Side-chain changes in a minibinder against a Bacillaceae LysM domain-containing protein

The surface that the binder covered on this LysM domain-containing protein from Bacillaceae was largely helical, with contributions from loops and a short stretch of strand. It mixed aromatic and aliphatic side chains with charges of both signs. All structures and binding outcomes described here were computed, and none was measured experimentally.

Target sequence: MKKGKAWVMAVLCGIFFFAGHADAATIHTVKRGDTLWKIAKQYGVPLKQLMQKNRKDDRLYPGEKLIIPNAGITAAEKDLLARLVHAEAKGEPYAGKVAVATVVLNRVDHPDFPDTIRAVIYERSGGHYAFTPVANGTINEPADRESYRAVEEALAFRGLGNGSLYFYNPKTAKSKWLRSRPVTVVIGNHVFAK

Starting binder sequence: MSEEVHDAVDEIINKLITYGTFFVEKFGVSKDTENKIMGYVTMFVSSNNDAMSSRLEDKEGGNLEEVLEELLEQLLEELEKIKEEQ

The two are predicted to dock like this:
Amino acid sequence: MKKGKAWVMAVLCGIFFFAGHADAATIHTVKRGDTLWKIAKQYGVPLKQLMQKNRKDDRLYPGEKLIIPNAGITAAEKDLLARLVHAEAKGEPYAGKVAVATVVLNRVDHPDFPDTIRAVIYERSGGHYAFTPVANGTINEPADRESYRAVEEALAFRGLGNGSLYFYNPKTAKSKWLRSRPVTVVIGNHVFAK
Amino acid sequence: MSEEVHDAVDEIINKLITYGTFFVEKFGVSKDTENKIMGYVTMFVSSNNDAMSSRLEDKEGGNLEEVLEELLEQLLEELEKIKEEQ
Repeated sequence: MKKGKAWVMAVLCGIFFFAGHADAATIHTVKRGDTLWKIAKQYGVPLKQLMQKNRKDDRLYPGEKLIIPNAGITAAEKDLLARLVHAEAKGEPYAGKVAVATVVLNRVDHPDFPDTIRAVIYERSGGHYAFTPVANGTINEPADRESYRAVEEALAFRGLGNGSLYFYNPKTAKSKWLRSRPVTVVIGNHVFAK
Repeated sequence: MSEEVHDAVDEIINKLITYGTFFVEKFGVSKDTENKIMGYVTMFVSSNNDAMSSRLEDKEGGNLEEVLEELLEQLLEELEKIKEEQ
């Protein structure tokens, strides 16, 4: 159990100035019933990074302290992504909602796209918004709980999927280029491609 | 879906992902094969979410252990195919 000698009078350099940035470590104390998957979703961080940062595989013991990687997104970014998912995938299966969120995250991580969630969602190409909900204002409608859960899952899976960068409804999409992209998965009414 | 069902689904998902990562590490697969395996795992998890939820809410759909065992069997079969293709 606890040694009670963690550290204690760590009288640092005696300089009190704050950088005002996100390099402060977040510590999670494991509770009964926690899993690495649930914790990754709770903090919006990739599961693989959580495991690597703490050198953990599957086994957690209550009272353990986990360092949460500084790889999450802000609450505002999470809300924006959830609202996009809600507007784009209303009525779609849960897996389709996760896949829409995943496309946005994959774009953020891809060098050919903008490097923030907001910039990807609000991207314009050829004078047109990349996502219809931005153009028609449905991006401003509140997201439902299922869309938030899908975003949390996509964040936890970040960097692990098949790399989808596009999705379209094959019954309405006319772009020959888009239709020519390698298909990764078909979910509900959407074809996902890279 | 109740919170108890959400918790059970999350527990199953944690085991499925953990199994996939151990599979990759255990068999020392190539980076391309690792990407295919983990890509399959994520899609498998997302695609089975509704079915897991429905079965766990339905008393006759099975308990957590039964659902997990069936999904693990399906997952392993596909991971072996992906590994054999490298």

The 86-residue binder met this surface with two helices. Helix 1 ran past the target's W37, K38, K41 and D58, while helix 2 lay against its Y94, F157, L160, V185 and I187. Each step altered the incumbent, meaning the best design so far, and was compared with it.

1. E34Q made the modelled interaction much weaker. E34, on binder helix 2, had formed a salt bridge with the target's K48, and with glutamine the binder could not be placed confidently. Since the amide preserves size but removes charge, the charge probably mattered.

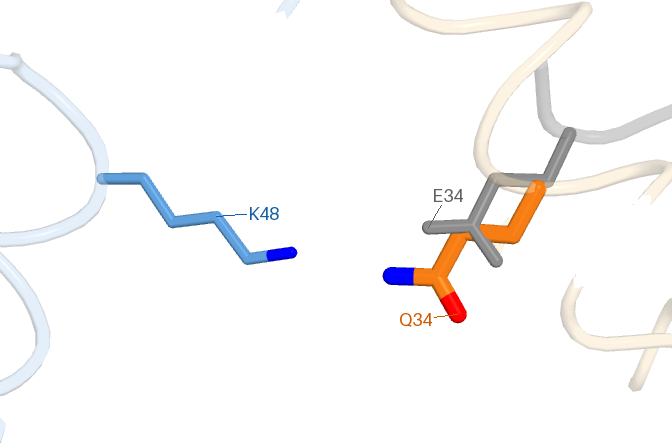
E34Q beside target K48, with the old side chain in gray, the new one in orange and the target residue in blue. The close-ups each come from a single predicted structure, whose polar contacts are dashed; the text goes by what most predictions agree on, which may be fewer bonds.

2. E3R was expected to reduce affinity sharply. E3, early in binder helix 1, had only grazed the target's R149, yet the variant gave no reliable complex. Repulsion between the two arginines was a plausible cause.

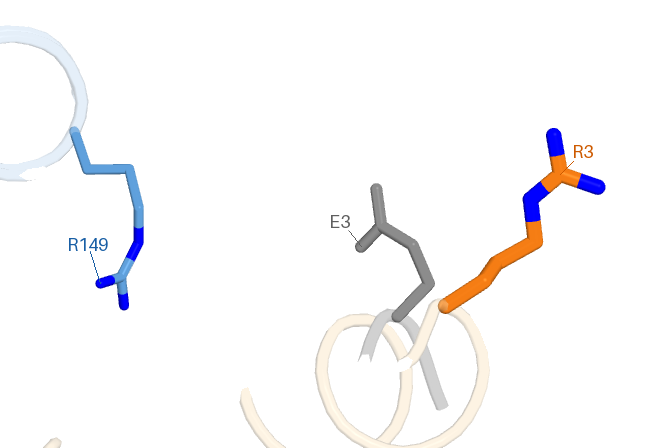
E3R and the target's R149.

3. Together, I17V, E34L and G39Y greatly weakened the modelled interaction. The binder's I17 had rested against target W37, L47 and F157, its E34 had paired with K48, and its G39 had shared a backbone hydrogen bond with L160. No dependable arrangement emerged, and the three effects could not be separated.

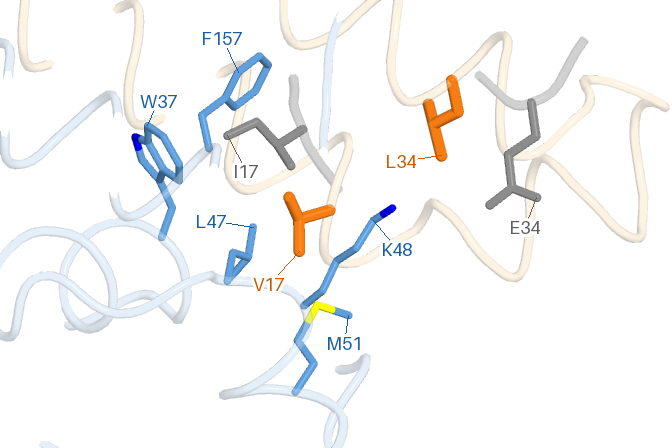
I17V and E34L among target W37, L47, K48, M51 and F157.

4. A large fall in predicted affinity followed E34W. The indole could not reproduce the salt bridge to target K48, and the binder's position became uncertain. Bulk apparently did not substitute for negative charge.

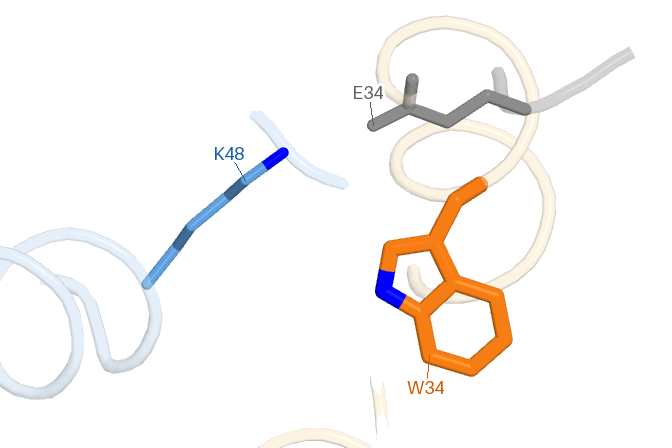
E34W near target K48, with the variant superimposed on the earlier design's pose.

5. With V45I, the modelled interaction became stronger, and the variant became the incumbent. Both residues lay against the target's F157 from helix 2, and isoleucine's extra carbon may have filled that space better. Elsewhere, binder N49 gained a hydrogen bond to target E153, and binder E25 approached the like-charged D57. The binder's H6 and M43 loosened their contacts with R149 and V185, respectively.

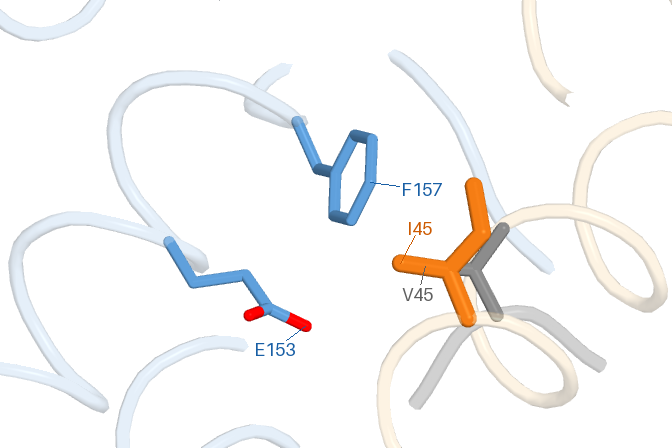
V45I with target E153 and F157.

6. The combination of N14T, I17V and G39L was expected to reduce affinity greatly. Binder N14 had contacted target T35 and W37, and I17 had sat among W37, L47 and F157, whereas G39 only skimmed the target's G161 and N162. The variant had no trustworthy placement. Lost packing on helix 1 and crowding of the target loop were both possible explanations.

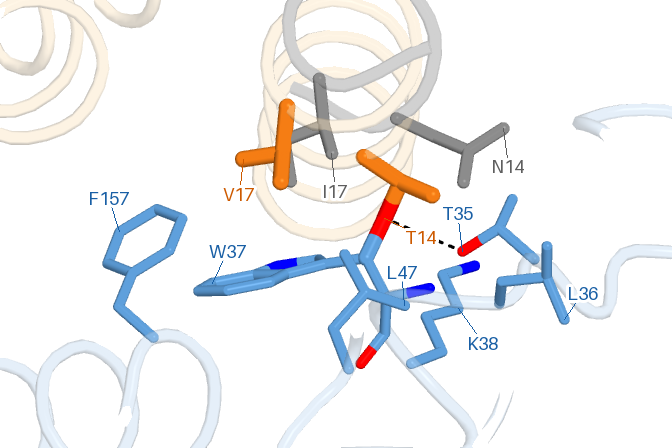
N14T and I17V amid target T35, W37, L47 and F157.

7. E34Y left the modelled interaction far weaker, with no well-defined complex. In this incumbent, binder E34 had no steady target contact, so a broken salt bridge could not readily explain the loss. A longer-range attraction to target K48 might account for the poor showing of each uncharged replacement.

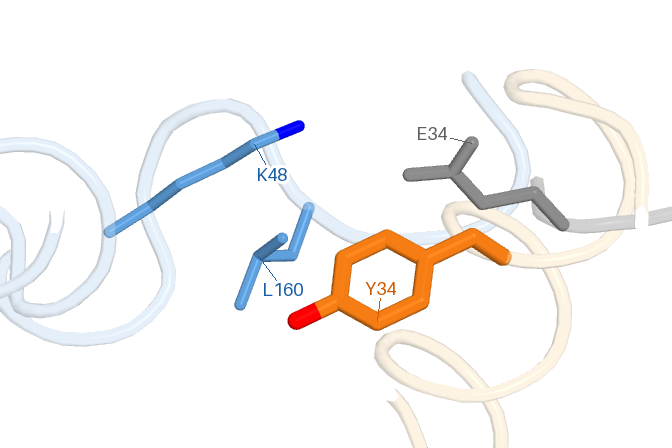
E34Y overlaid on the earlier design's pose, near target K48 and L160.

8. Predicted affinity dropped steeply with M43E. The methionine, on binder helix 2, had lightly touched the target's V185 and I187, and the variant could not be positioned reliably. These nonpolar strand residues would probably offer a carboxylate nothing in return for the water it shed.

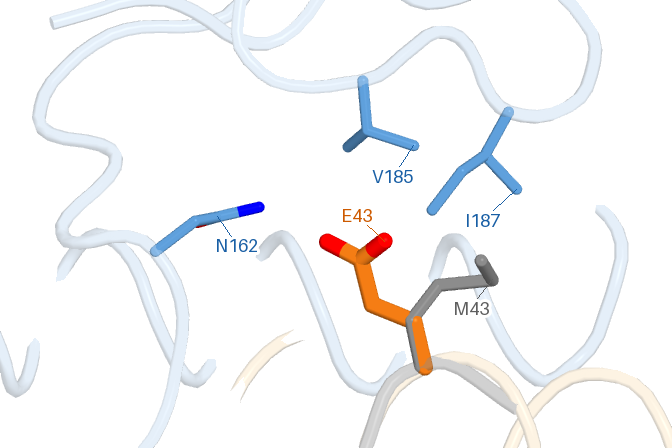
M43E in the earlier design's pose, beside target N162, V185 and I187.

9. I13L, E25H and G39Y jointly produced a much weaker modelled interaction. Binder I13 had leaned on target W37, E25 had lain near D57, and G39 had bordered G161 and N162. The new contacts were unresolved. A tyrosine might not fit so close to the target loop, although its effect was not isolated.

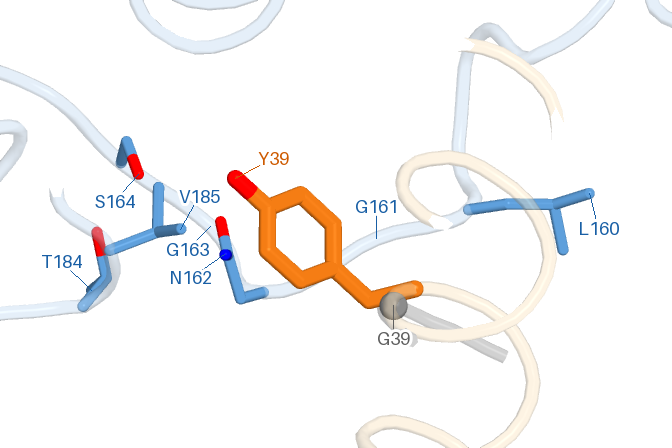
G39Y superimposed on the earlier design's pose, with target L160 to S164, T184 and V185.

10. I13K was expected to enhance affinity greatly and was carried forward with V45I. Lysine preserved the contact that isoleucine had made from helix 1 to target W37 and added a salt bridge to target E153. Its methylene chain and terminal amine seemed to suit a site with both an aromatic and an acidic neighbour. Binder H6 regained its contact with R149 and M43 settled against V185 and I187, while binder N49 lost its hydrogen bond to E153.

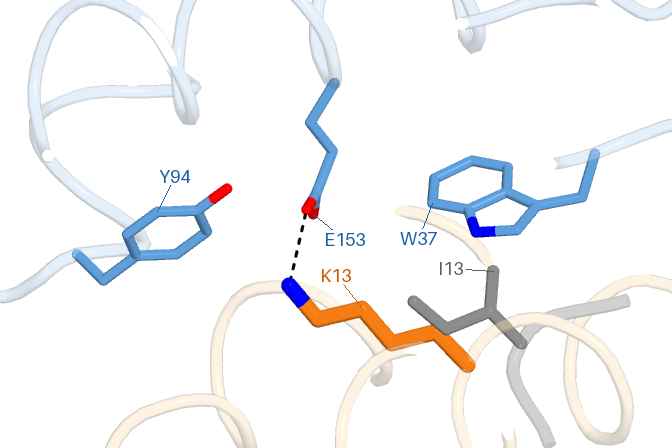
I13K among target W37, Y94 and E153.

11. The modelled interaction became far weaker with D10M. On binder helix 1, D10 had lain against target W37, hydrogen-bonded to it and formed a salt bridge with K41. Methionine lacks the carboxylate for these polar contacts, which probably explained why no convincing complex was obtained.

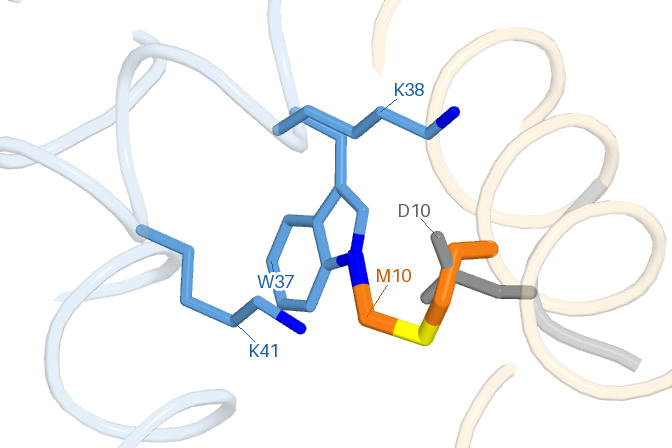
D10M facing target W37, K38 and K41.

12. K13R was expected to reduce affinity substantially. Arginine kept the salt bridge to target E153, but lost the packing against W37 and came close to the target's positively charged R149. The position thus appeared sensitive to the shape and reach of the side chain as well as its charge.

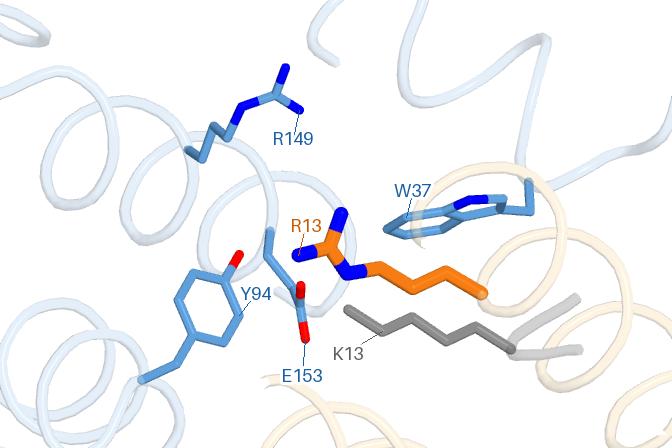
K13R with target W37, Y94, R149 and E153.

13. N14L left the modelled interaction about as strong as before, and the incumbent stood. Asparagine had hydrogen-bonded to target T35 and contacted T35 and W37, whereas leucine met the target's L36 and L47. The new nonpolar contacts may have offset those lost.

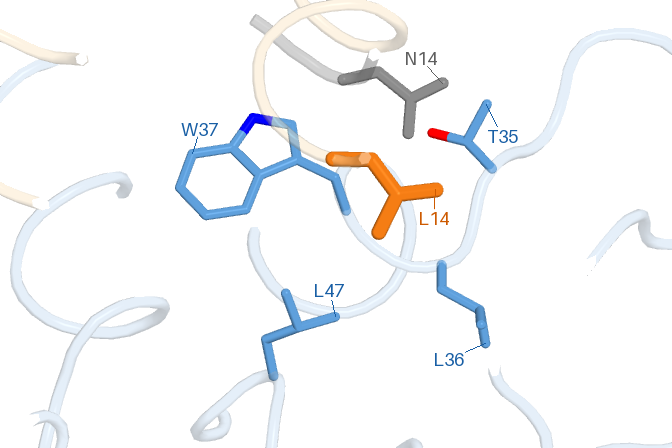
N14L beside target T35, L36, W37 and L47.

14. Predicted affinity hardly moved with E3D, which was not retained. A marginal contact with target R149 gave way to a salt bridge with target R145. Read alongside step 2, this suggested that either acid suited these basic surroundings.

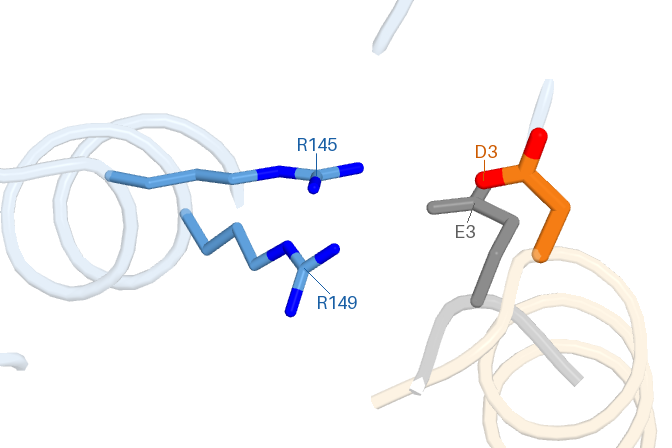
E3D near target R145 and R149.

15. H6M, D10L and S46D together weakened the modelled interaction severely, leaving the binding geometry undetermined. Binder H6 had contacted target R149, D10 had engaged W37 and K41, and S46 had sat against A95 and V98 while hydrogen-bonding to E153. Replacing D10 had already proved costly, and an aspartate beside target E153 may have added repulsion, but the individual shares were unknown.

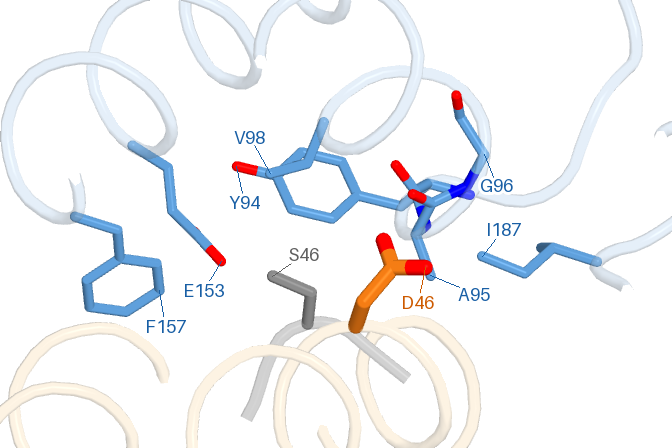
S46D laid onto the earlier design's pose, among target Y94, A95, V98, E153 and F157.

16. E25D was expected to leave affinity essentially unchanged and was set aside. Either acid on binder helix 1 remained close to the like-charged target D57. Binder E3 gained a salt bridge to R145 and binder M43 lost its packing against V185, with no evident net effect.

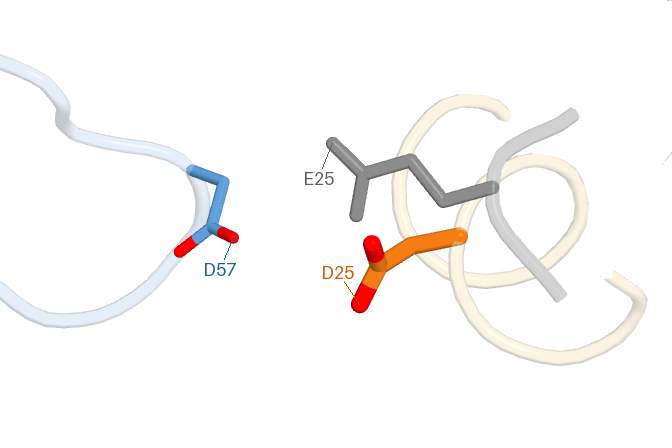
E25D opposite target D57.

17. With M1E, K13I and N14S, the modelled interaction was much weaker. Binder position 1 had no steady target contact in either form. Serine at 14 kept the hydrogen bond to target T35 but lost W37, while isoleucine at 13 kept W37 but lost the salt bridge to E153. Reversing step 10 probably accounted for much of the decline, although N14S may have contributed.

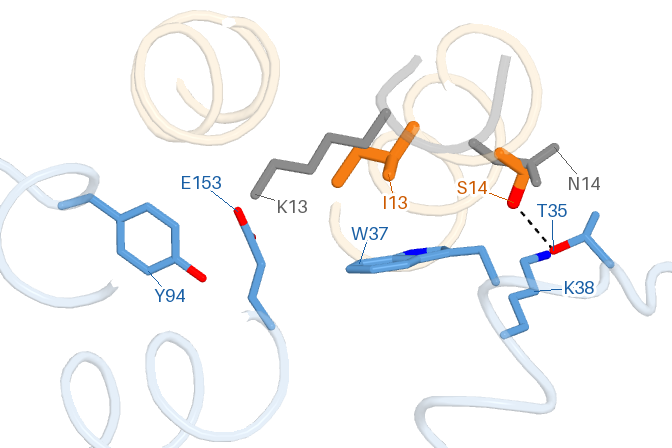
N14S and K13I with target T35, W37, K38, Y94 and E153.

18. H6E, T21L and M43V together were expected to enhance affinity greatly, and all three were retained. On helix 1, glutamate replaced histidine's packing against target R149 with a salt bridge, and leucine offered target M51 a more hydrophobic partner than threonine. On helix 2, valine maintained the contacts with target V185 and I187, while binder S46 gained contact with Y94 and lost its hydrogen bond to E153. Both charge pairing and nonpolar packing could have helped, and no single change could be credited.

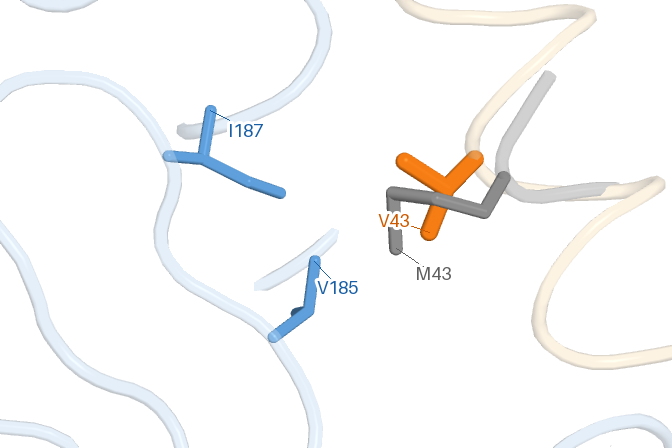
M43V against target V185 and I187.

The best design overall was that of step 18, which carried H6E, I13K, T21L, M43V and V45I. Its modelled interaction was far stronger than that of the starting design, and its interface was predicted with confidence.

Final binder sequence: MSEEVEDAVDEIKNKLITYGLFFVEKFGVSKDTENKIMGYVTVFISSNNDAMSSRLEDKEGGNLEEVLEELLEQLLEELEKIKEEQ

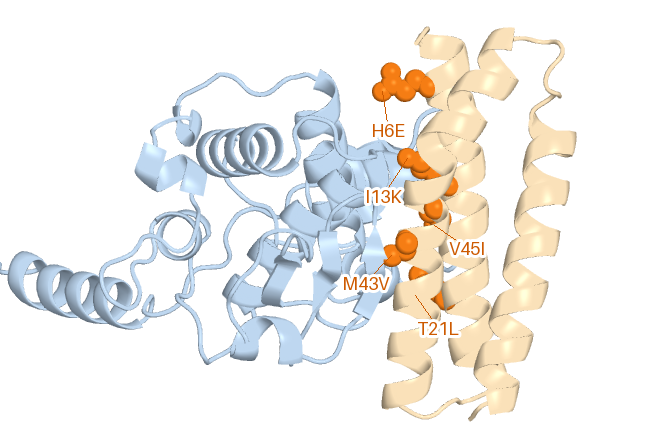
The final complex, with the target in pale blue, the binder in pale orange and the side chains that differ from the start as orange spheres.

The predictions favoured a binder that surrounded the target's W37 and matched the nearby charges. The clearest preferences were for aspartate at binder position 10, engaging W37 and K41, lysine at 13, spanning W37 and E153, and glutamate at 34, near K48. In the best design, binder E6, D7 and K15 also paired with target R149, K38 and D58, although none was tested alone. Nonpolar binder residues carried much of the remaining interface: I17, and isoleucine in preference to valine at 45, against F157; L21 against M51; M38 against L160; and valine or methionine at 43 against V185 and I187. Position 14 accepted asparagine or leucine, and positions 3 and 25 accepted either acid.

The predictions disfavoured arginine at binder positions 3 and 13, glutamate at 43, and the uncharged replacements tried at 10 and 34. They also suggested caution in enlarging the binder's G39, shortening I17 or making S46 acidic, although those changes were examined only in combination with others.